Designing a minibinder against the secreted protein Hcp

The target is Hcp, a secreted protein from Enterobacteriaceae. Its site is made mostly of strands and loops, with charged side chains scattered among hydrophobic ones.

Target sequence: MSNIVYLTVTGEQQGSISAGCGTTESIGNRWQSGHEDEIFTFSLLNSITNTGLGSQFHGITFCKLIDKSTPLFINSINNNEQLFMEFDFYRINRFGRWEKYYYIQLRGAFLSAIHHQIFENQLDTETITVSYEFILCQHLITNTEFSYLALPENYNRLFLPNSKNKTK

Starting binder, 78 residues in three helices: SEEAYRELREVILELYDLTAELARRPGVSRSARRQVRRNSRYARRLLERMRREGMPAEEALEKMREVLERMRRLAEQQ

Computed backbone of the complex, before any changes:
């Protein structure tokens, strides 16, 4: 089963960063109809761990083509621009059609790293790492979801003497 | 309290939504975009202060509501 992910990005300073990214002028002959204002994403790693002392949300690392958004992401990381990001996950269903089955939304997102990867005889890509204050994950077919906002886990305990809680 | 925490969460999420919506909206004035960025930076610093130093929940909610109201007025004017 092939995995396709499209990304939509809005920057608080630049507006729609993903607009036009899926066009021929942006990515050449790799464009796909219906996703002209979306970024084609090859891989995505979302890292969440729990050591028994609390959950840690390490951010998302994803890989995309060098496209129209590449200089805009550089501007975004340089200016610490707040982003709104949506990842749409597609799979082929039992009828042979693409269906959107999983969704990740990030609010209060900030870029922490950009790595450009230029390889002989391979696609020119970049790897982007993003941190976030809010994440929503939804499995759209079964209607299950999770969301998390980075606030102190136990707000009342921050005001008690000798509190030892970690801040999230 | 748990109620104040829930209200604070809702205010923060609506603020994120308005920020993104205004950033996407065509025809928003340059002055309004500057105000959106200023409000967004203030909210971000407030969140950092809440995490690092702590803040009474009532104070945090009051301050964040003020930012949300400013952002709502911007959205109505545009």
């Amino acid at each position: 089963m092939s995995n396709i992910v499209y990304l939509t990005v809005t920057g608080e300073q630049q507006g729609s960063i993903s607009a036009g990214c899926g066009t021929t002028e942006s990515i050449g002959n790799r464009w796909q109809s219906g996703h002209e204002d979306e970024i084609f994403t090859f891989s995505l790693l979302n890292s969440i761990t729990n050591t028994g002392l609390g959950s840690q949300f390490h951010g998302i690392t994803f890989c995309k083509l060098i496209d129209k958004s590449t200089p805009l992401f550089i501007n975004s990381i340089n200016n610490n621009e707040q982003l709104f990001m949506e990842f749409d996950f597609y799979r082929i269903n039992r009828f042979g059609r693409w269906e959107k089955y999983y969704y990740i939304q990030l609010r209060g997102a900030f870029l922490s790293a950009i790595h450009h990867q230029i390889f002989e005889n391979q696609l020119d890509t970049e790897t982007i790492t993003v941190s976030y204050e809010f994440i929503l994950c939804q499995h759209l077919i079964t209607n299950t979801e999770f969301s998390y906002l980075a606030l102190p886990e136990n707000y009342n305990r921050l005001f008690l003497p000798n509190s030892k809680n970690k801040t999230k | 309290s748990e109620e104040a925490y829930r209200e604070l969460r809702e205010v923060i999420l609506e603020l994120y939504d308005l920020t993104a919506e205004l950033a996407r909206r065509p025809g928003v004035s340059r002055s309004a975009r500057r105000q959106v960025r200023r409000n967004s930076r203030y909210a971000r610093r407030l969140l950092e202060r809440m995490r690092r130093e702590g803040m009474p929940a009532e104070e945090a909610l009051e301050k964040m509501r003020e930012v949300l109201e400013r952002m709502r007025r911007l959205a109505e004017q545009q």

All structures and effects on binding here are computed, not measured. Each step edits the working design, the best binder so far. At the start, binder helix 1 runs from target Leu151 past Arg107 to Thr10, while helix 2 reaches target Glu12, Phe110 and Glu133.

Step 1 is A23Y/R24H/R51V/A60F. Binder Ala23 and Arg24 touch target Glu12 and Thr10, Arg51 forms a salt bridge with target Glu133, and Ala60 grazes target Tyr155. Against the working design, predicted binding is far worse. The variant cannot be placed reliably; crowding or the missing bridge may be responsible.

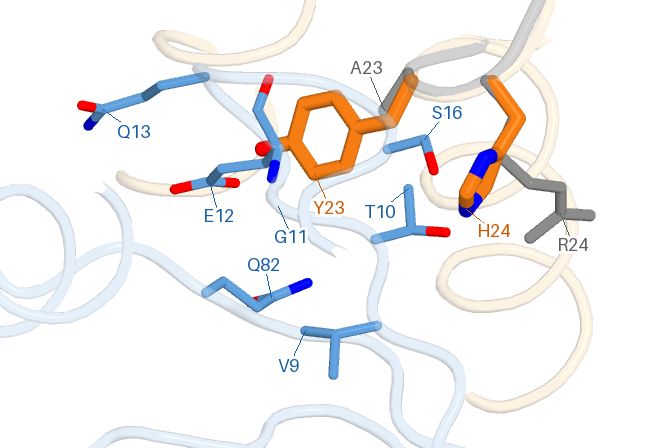
A23Y/R24H overlaid on the earlier pose near target Thr10 and Glu12, with old side chains gray, new ones orange and target residues blue. These views use one predicted model apiece and draw its polar contacts as dashes; only those that persist from model to model count as bonds in the text.

Step 2 is S1Y/T19F. Binder Ser1 has no lasting contact, and Thr19 in helix 1 brushes target Glu12 and Gln82. The variant's predicted affinity decreases. Its placement is uncertain, and a ring may be too large at position 19.

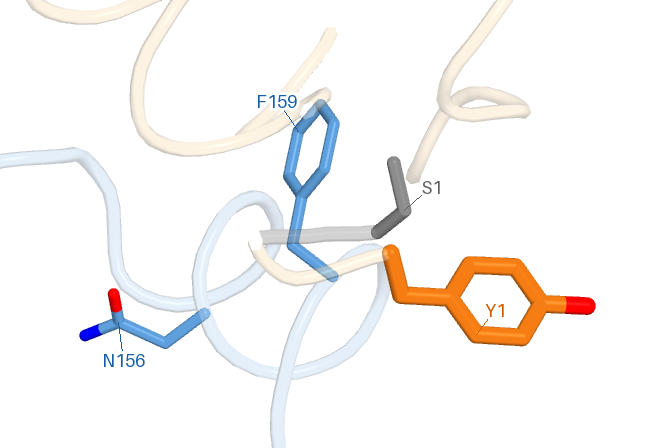
S1Y near target Asn156 and Phe159.

Step 3, D17N/R51L, replaces the binder residues that form salt bridges with target Arg107 and Glu133. In the model, it appears to impair binding severely. No dependable pose emerges, plausibly because neutral side chains cannot keep either charge pair.

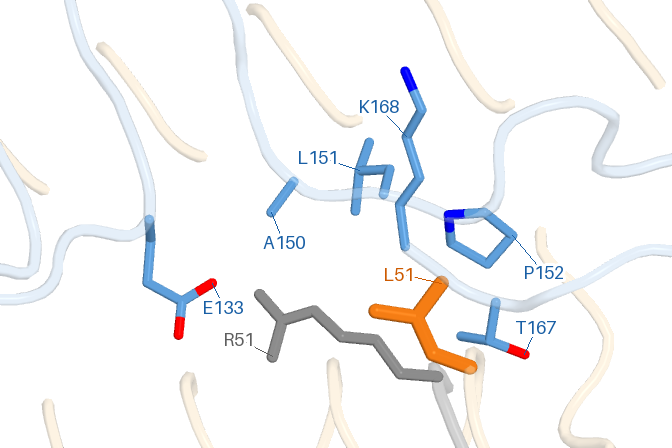
R51L overlaid on the earlier pose near target Glu133.

Step 4, S1D/D17R, changes the binder's free first residue and its acidic partner for target Arg107. The modelled binder may well bind less avidly. It shifts, with Arg17 hydrogen bonding to target Ser147 and Asp1 grazing target Phe159. Repulsion from target Arg107 could drive the move.

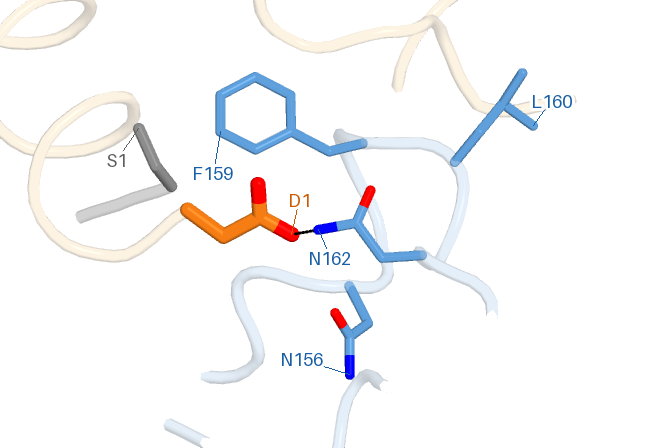
S1D near target Phe159, with the old binder overlaid on the new pose.

Step 5 is L13Y/R51A. Binder Leu13 lies against target Phe134 and Leu149 and makes a backbone hydrogen bond to Arg107, while binder Arg51 pairs with target Glu133. Predicted affinity is sharply reduced. The pose is unresolved; tyrosine may fit poorly, and alanine cannot keep the bridge.

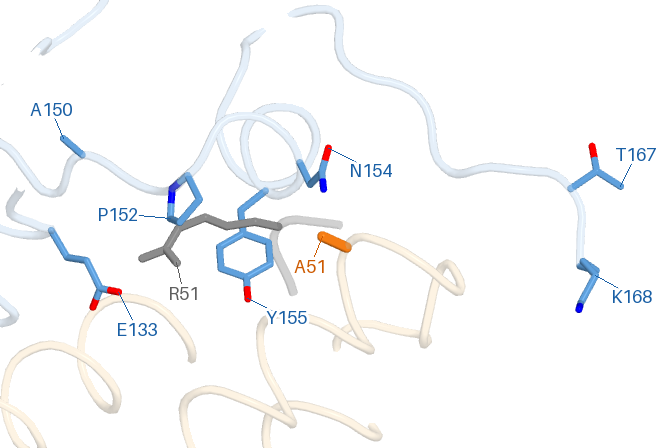
R51A near target Glu133 and Pro152.

Step 6 is D17Q/R44L/R51M/A57Q. Binder Asp17 and Arg51 supply the salt bridges, Arg44 rests on target Phe110, and Ala57 skims target Tyr155 and Phe159. The prediction is much worse than for the working design. No clear pose forms, again perhaps for want of the charge pairs.

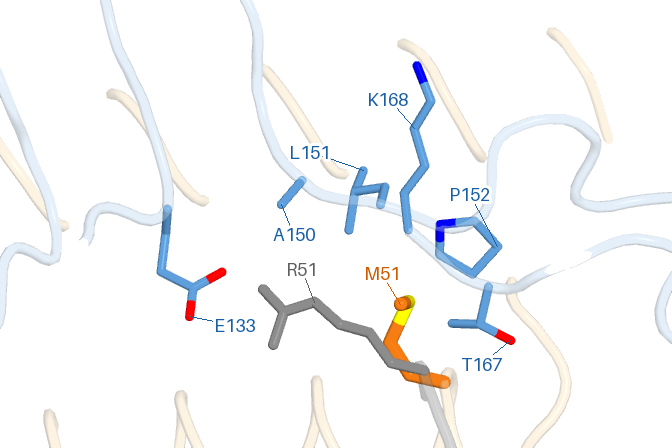
R51M overlaid on the earlier pose near target Glu133.

Step 7, Y5M/R51H, alters the binder's contacts with target Leu151 and Glu133. The variant's computed affinity falls steeply. Its position is uncertain, and histidine is probably too short and too weakly charged to replace arginine.

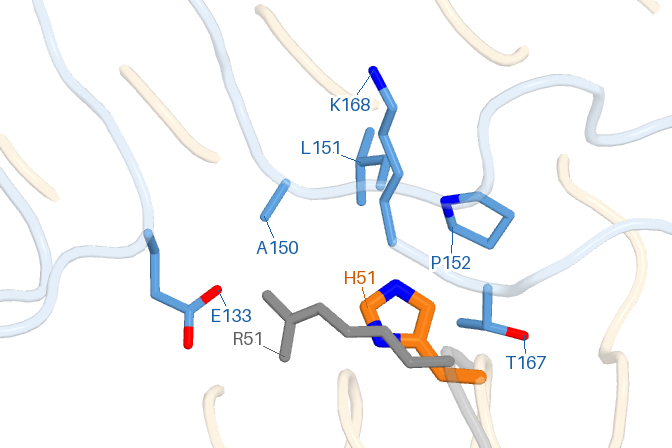
R51H overlaid on the earlier pose near target Glu133 and Leu151.

Step 8 is R9W/Y16W/R44Y/R51K. Binder Arg9 hydrogen bonds to target Ser147, Tyr16 covers target Gln82, Arg107, Gly108 and Glu133, and Arg44 and Arg51 meet target Phe110 and Glu133. The edits appear to weaken predicted binding greatly. No reliable pose results even though lysine keeps the charge, so the new rings or lysine's shorter reach may be at fault.

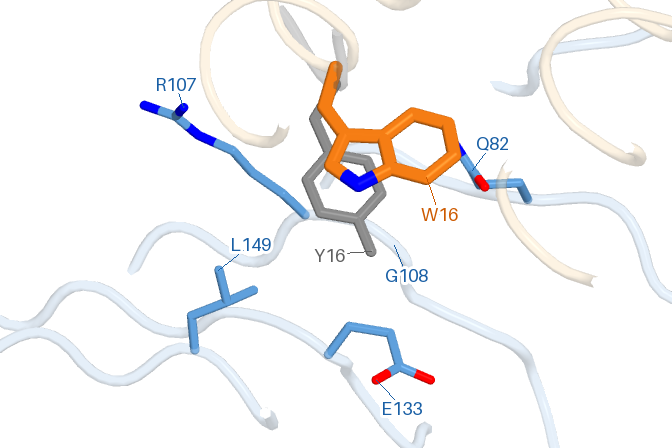
Y16W overlaid on the earlier pose near target Gln82 and Arg107.

Step 9 is A4V/T19V/A20R/K63E. In binder helix 1, Thr19 brushes target Glu12 and Gln82 and Ala20 touches target Phe84; binder Ala4 and Lys63 have no lasting contacts. The modelled binder may well bind more avidly, and it becomes the working design. Val19 settles against target Glu12, while Arg20 lies across target Thr10 and Phe84 and forms a salt bridge with Glu86. Binder Val4 and Glu63 stay clear of the interface. The added bridge is a likely contributor, though no edit is tested alone.

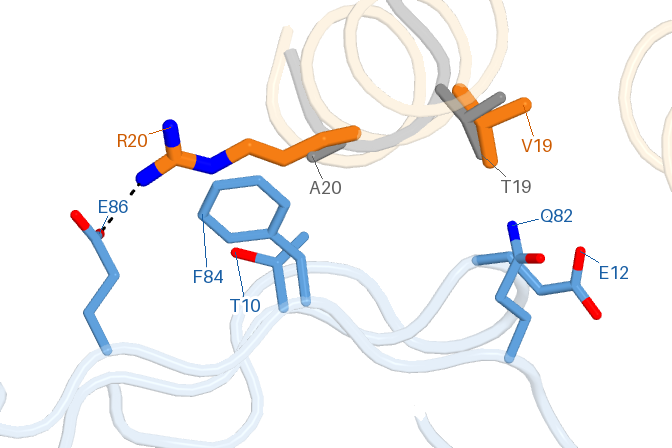
A20R/T19V near target Glu12, Phe84 and Glu86.

Step 10 is S40V/P56S. Binder Ser40 in helix 2 hydrogen bonds to target Glu12, and Pro56 in the following loop grazes target Tyr155. Predicted affinity is greatly improved, and both edits join the working design. Val40 sits against target Gln82, and Ser56 makes a backbone hydrogen bond to target Tyr155. Binder Leu47 now touches target Glu133, which loses a hydrogen bond from binder Tyr16. Closer packing, a more pliable loop or both may explain the gain.

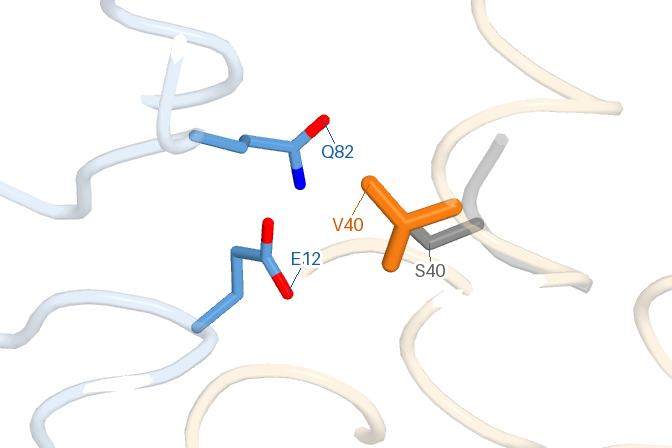
S40V near target Glu12 and Gln82.

Step 11 is Y5S/R9N/R33A/A57L. Binder Tyr5 touches target Leu151 and Asn156, Arg9 meets target Ser147 and Leu149, Arg33 skims target Gln13, and Ala57 rests on target Tyr155. Compared with the working design, predicted binding is far worse. The pose is undetermined; shorter side chains probably loosen the start of helix 1.

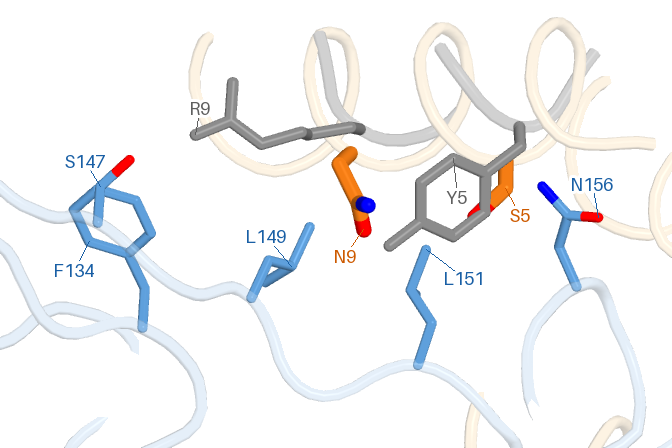
R9N/Y5S overlaid on the earlier pose near target Ser147 and Leu151.

Step 12 is R20E/R41N. Binder Arg20 pairs with target Glu86, and Arg41 just reaches target Asn79. The variant's expected affinity drops sharply. Neither new residue holds a contact, and the binder shifts, losing contacts along helix 1. Repulsion between binder Glu20 and target Glu86 is a likely cause.

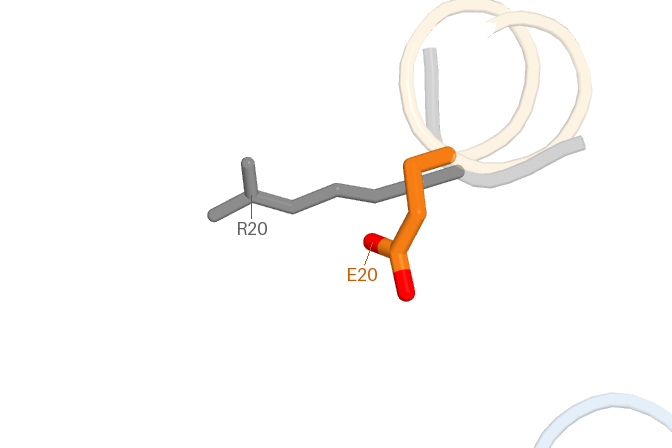
R20E, with the old binder overlaid on the new pose and no target residue close enough to draw.

Step 13 is L8R/M55V. Binder Leu8 lies against target Leu151 and Tyr155, and Met55 makes a backbone hydrogen bond to that tyrosine. The pair appears to impair modelled binding. In a different pose, Arg8 hydrogen bonds to target Ser147 and Val55 has no lasting contact. A charge may be unwelcome on the patch that leucine covers.

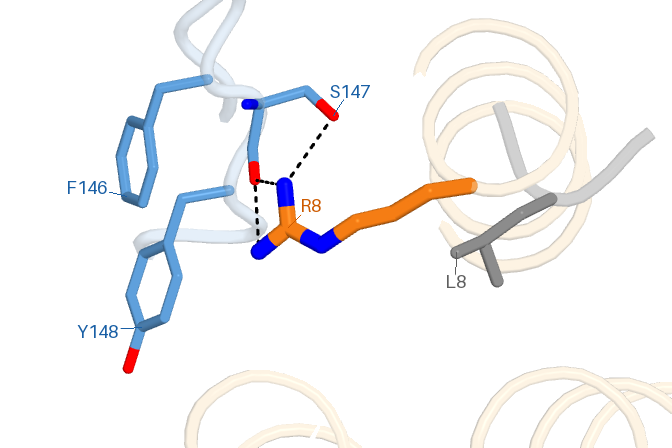
L8R near target Ser147, with the old binder overlaid on the new pose.

Step 14 is L13Y/Y16M/A23H/R44D. These binder residues touch target Phe134, the Gln82 and Arg107 patch, Glu12 and Phe110, respectively. The binder is expected to bind far less avidly. Without a trustworthy pose, contacts cannot show which edit matters.

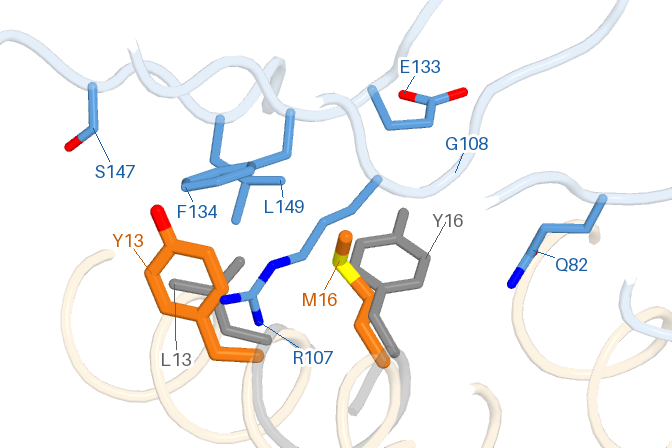
Y16M/L13Y overlaid on the earlier pose near target Arg107 and Phe134.

Step 15, R37D/V40Y, changes binder helix 2 where it meets target Gln13 and Gln82. Computed affinity is heavily reduced. No settled pose appears; tyrosine may be too bulky, and target Glu12 may repel the aspartate.

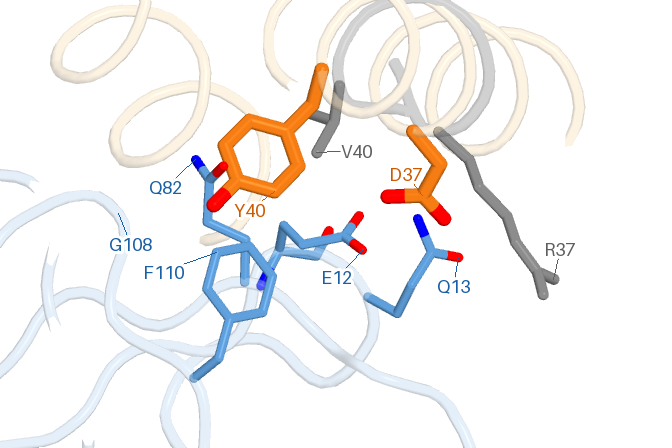
V40Y/R37D overlaid on the earlier pose near target Gln13 and Gln82.

Step 16 is A23S/V40R/R44A/A57L, at binder residues touching target Glu12, Gln82, Phe110 and Tyr155, respectively. The prediction is much worse than for the working design. Ser23 and Leu57 keep their partners and Arg40 gains a salt bridge with target Glu12, but Ala44 loses contact, as does binder Leu8 with target Leu151. Binder Arg24 also loses its hydrogen bond to target Thr10. Such losses may outweigh the new bridge.

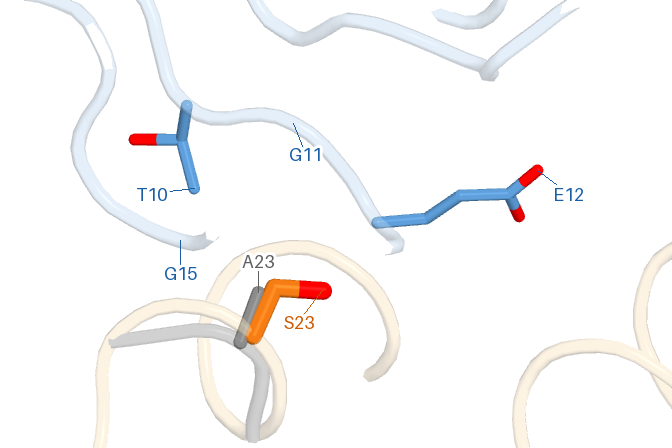
A23S near target Thr10 and Glu12.

Step 17 is I12Q/Y16N/R37F/R44L. Binder Ile12 rests on target Leu149, Tyr16 covers target Gln82, Arg107 and Gly108, and the arginines touch target Gln13 and Phe110. The edits appear to impair predicted binding severely. Placement is unreliable, possibly because polar amides strip helix 1 of its packing surface.

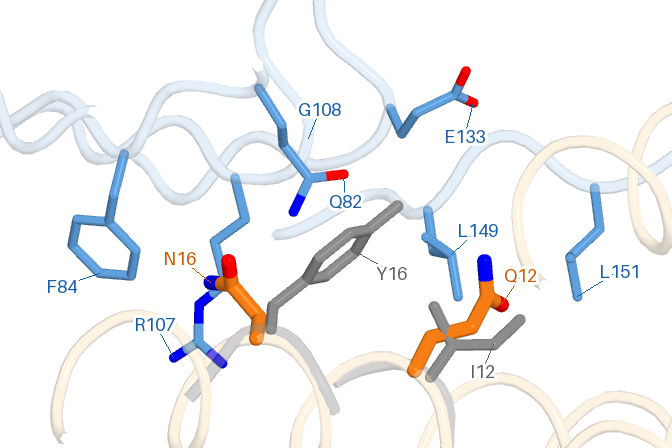
Y16N/I12Q overlaid on the earlier pose near target Arg107 and Leu149.

Step 18 is S1I/L47R. Binder Ser1 grazes target Tyr155, and Leu47 in helix 2 touches target Glu133. The modelled binder may well bind about as before, so the working design stays. Ile1 has no lasting contact, while Arg47 forms a salt bridge with target Glu133 and a hydrogen bond to the backbone of target Ala150. Binder Arg51 loses its own bridge, which suggests one arginine simply stands in for the other.

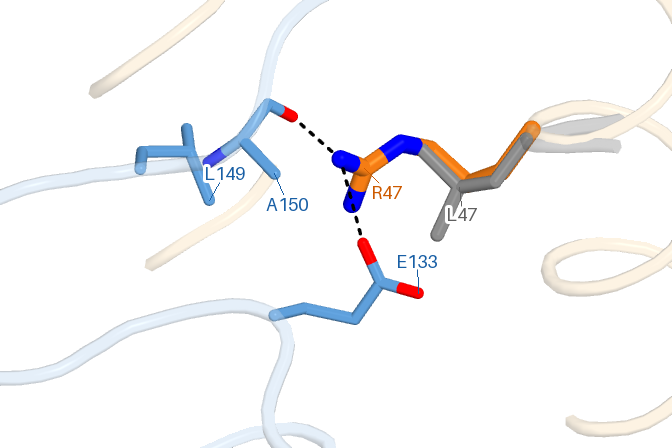
L47R near target Glu133 and Ala150.

The best design is that of step 10, carrying A4V/T19V/A20R/S40V/P56S/K63E, and it is predicted to bind far better than the start.

Final sequence: SEEVYRELREVILELYDLVRELARRPGVSRSARRQVRRNVRYARRLLERMRREGMSAEEALEEMREVLERMRRLAEQQ

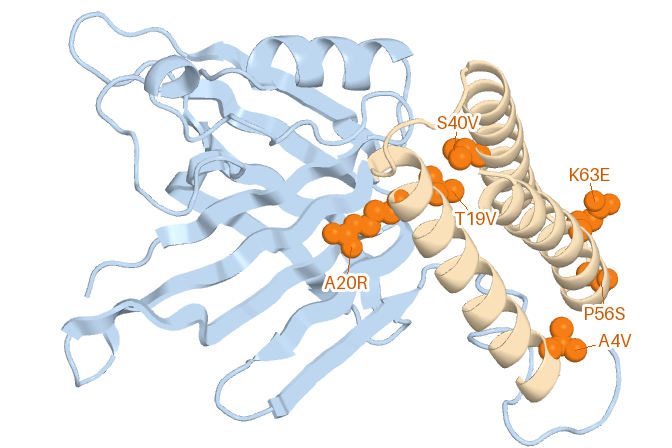
The final complex, with the target pale blue, the binder pale orange and side chains that differ from the start as orange spheres.

Because edits always come in groups, preferences at single positions are inferences. The predictions favor a helix 1 with hydrophobic or aromatic side chains at binder positions 5, 8, 12, 13 and 16, covering target Leu151, Leu149, Phe134 and Gln82, and with Arg9 reaching target Ser147. They also favor matched charges: binder Asp17 for target Arg107, Arg20 for target Glu86, and Arg51, or perhaps Arg47, for target Glu133. Compact valines suit binder positions 19 and 40, alongside Arg44 over target Phe110 and a loop at 55 and 56 that makes backbone hydrogen bonds to target Tyr155. The predictions disfavor removing or reversing the paired charges, putting polar residues on the hydrophobic face of helix 1, and adding bulk at binder positions 13, 19, 23 or 40.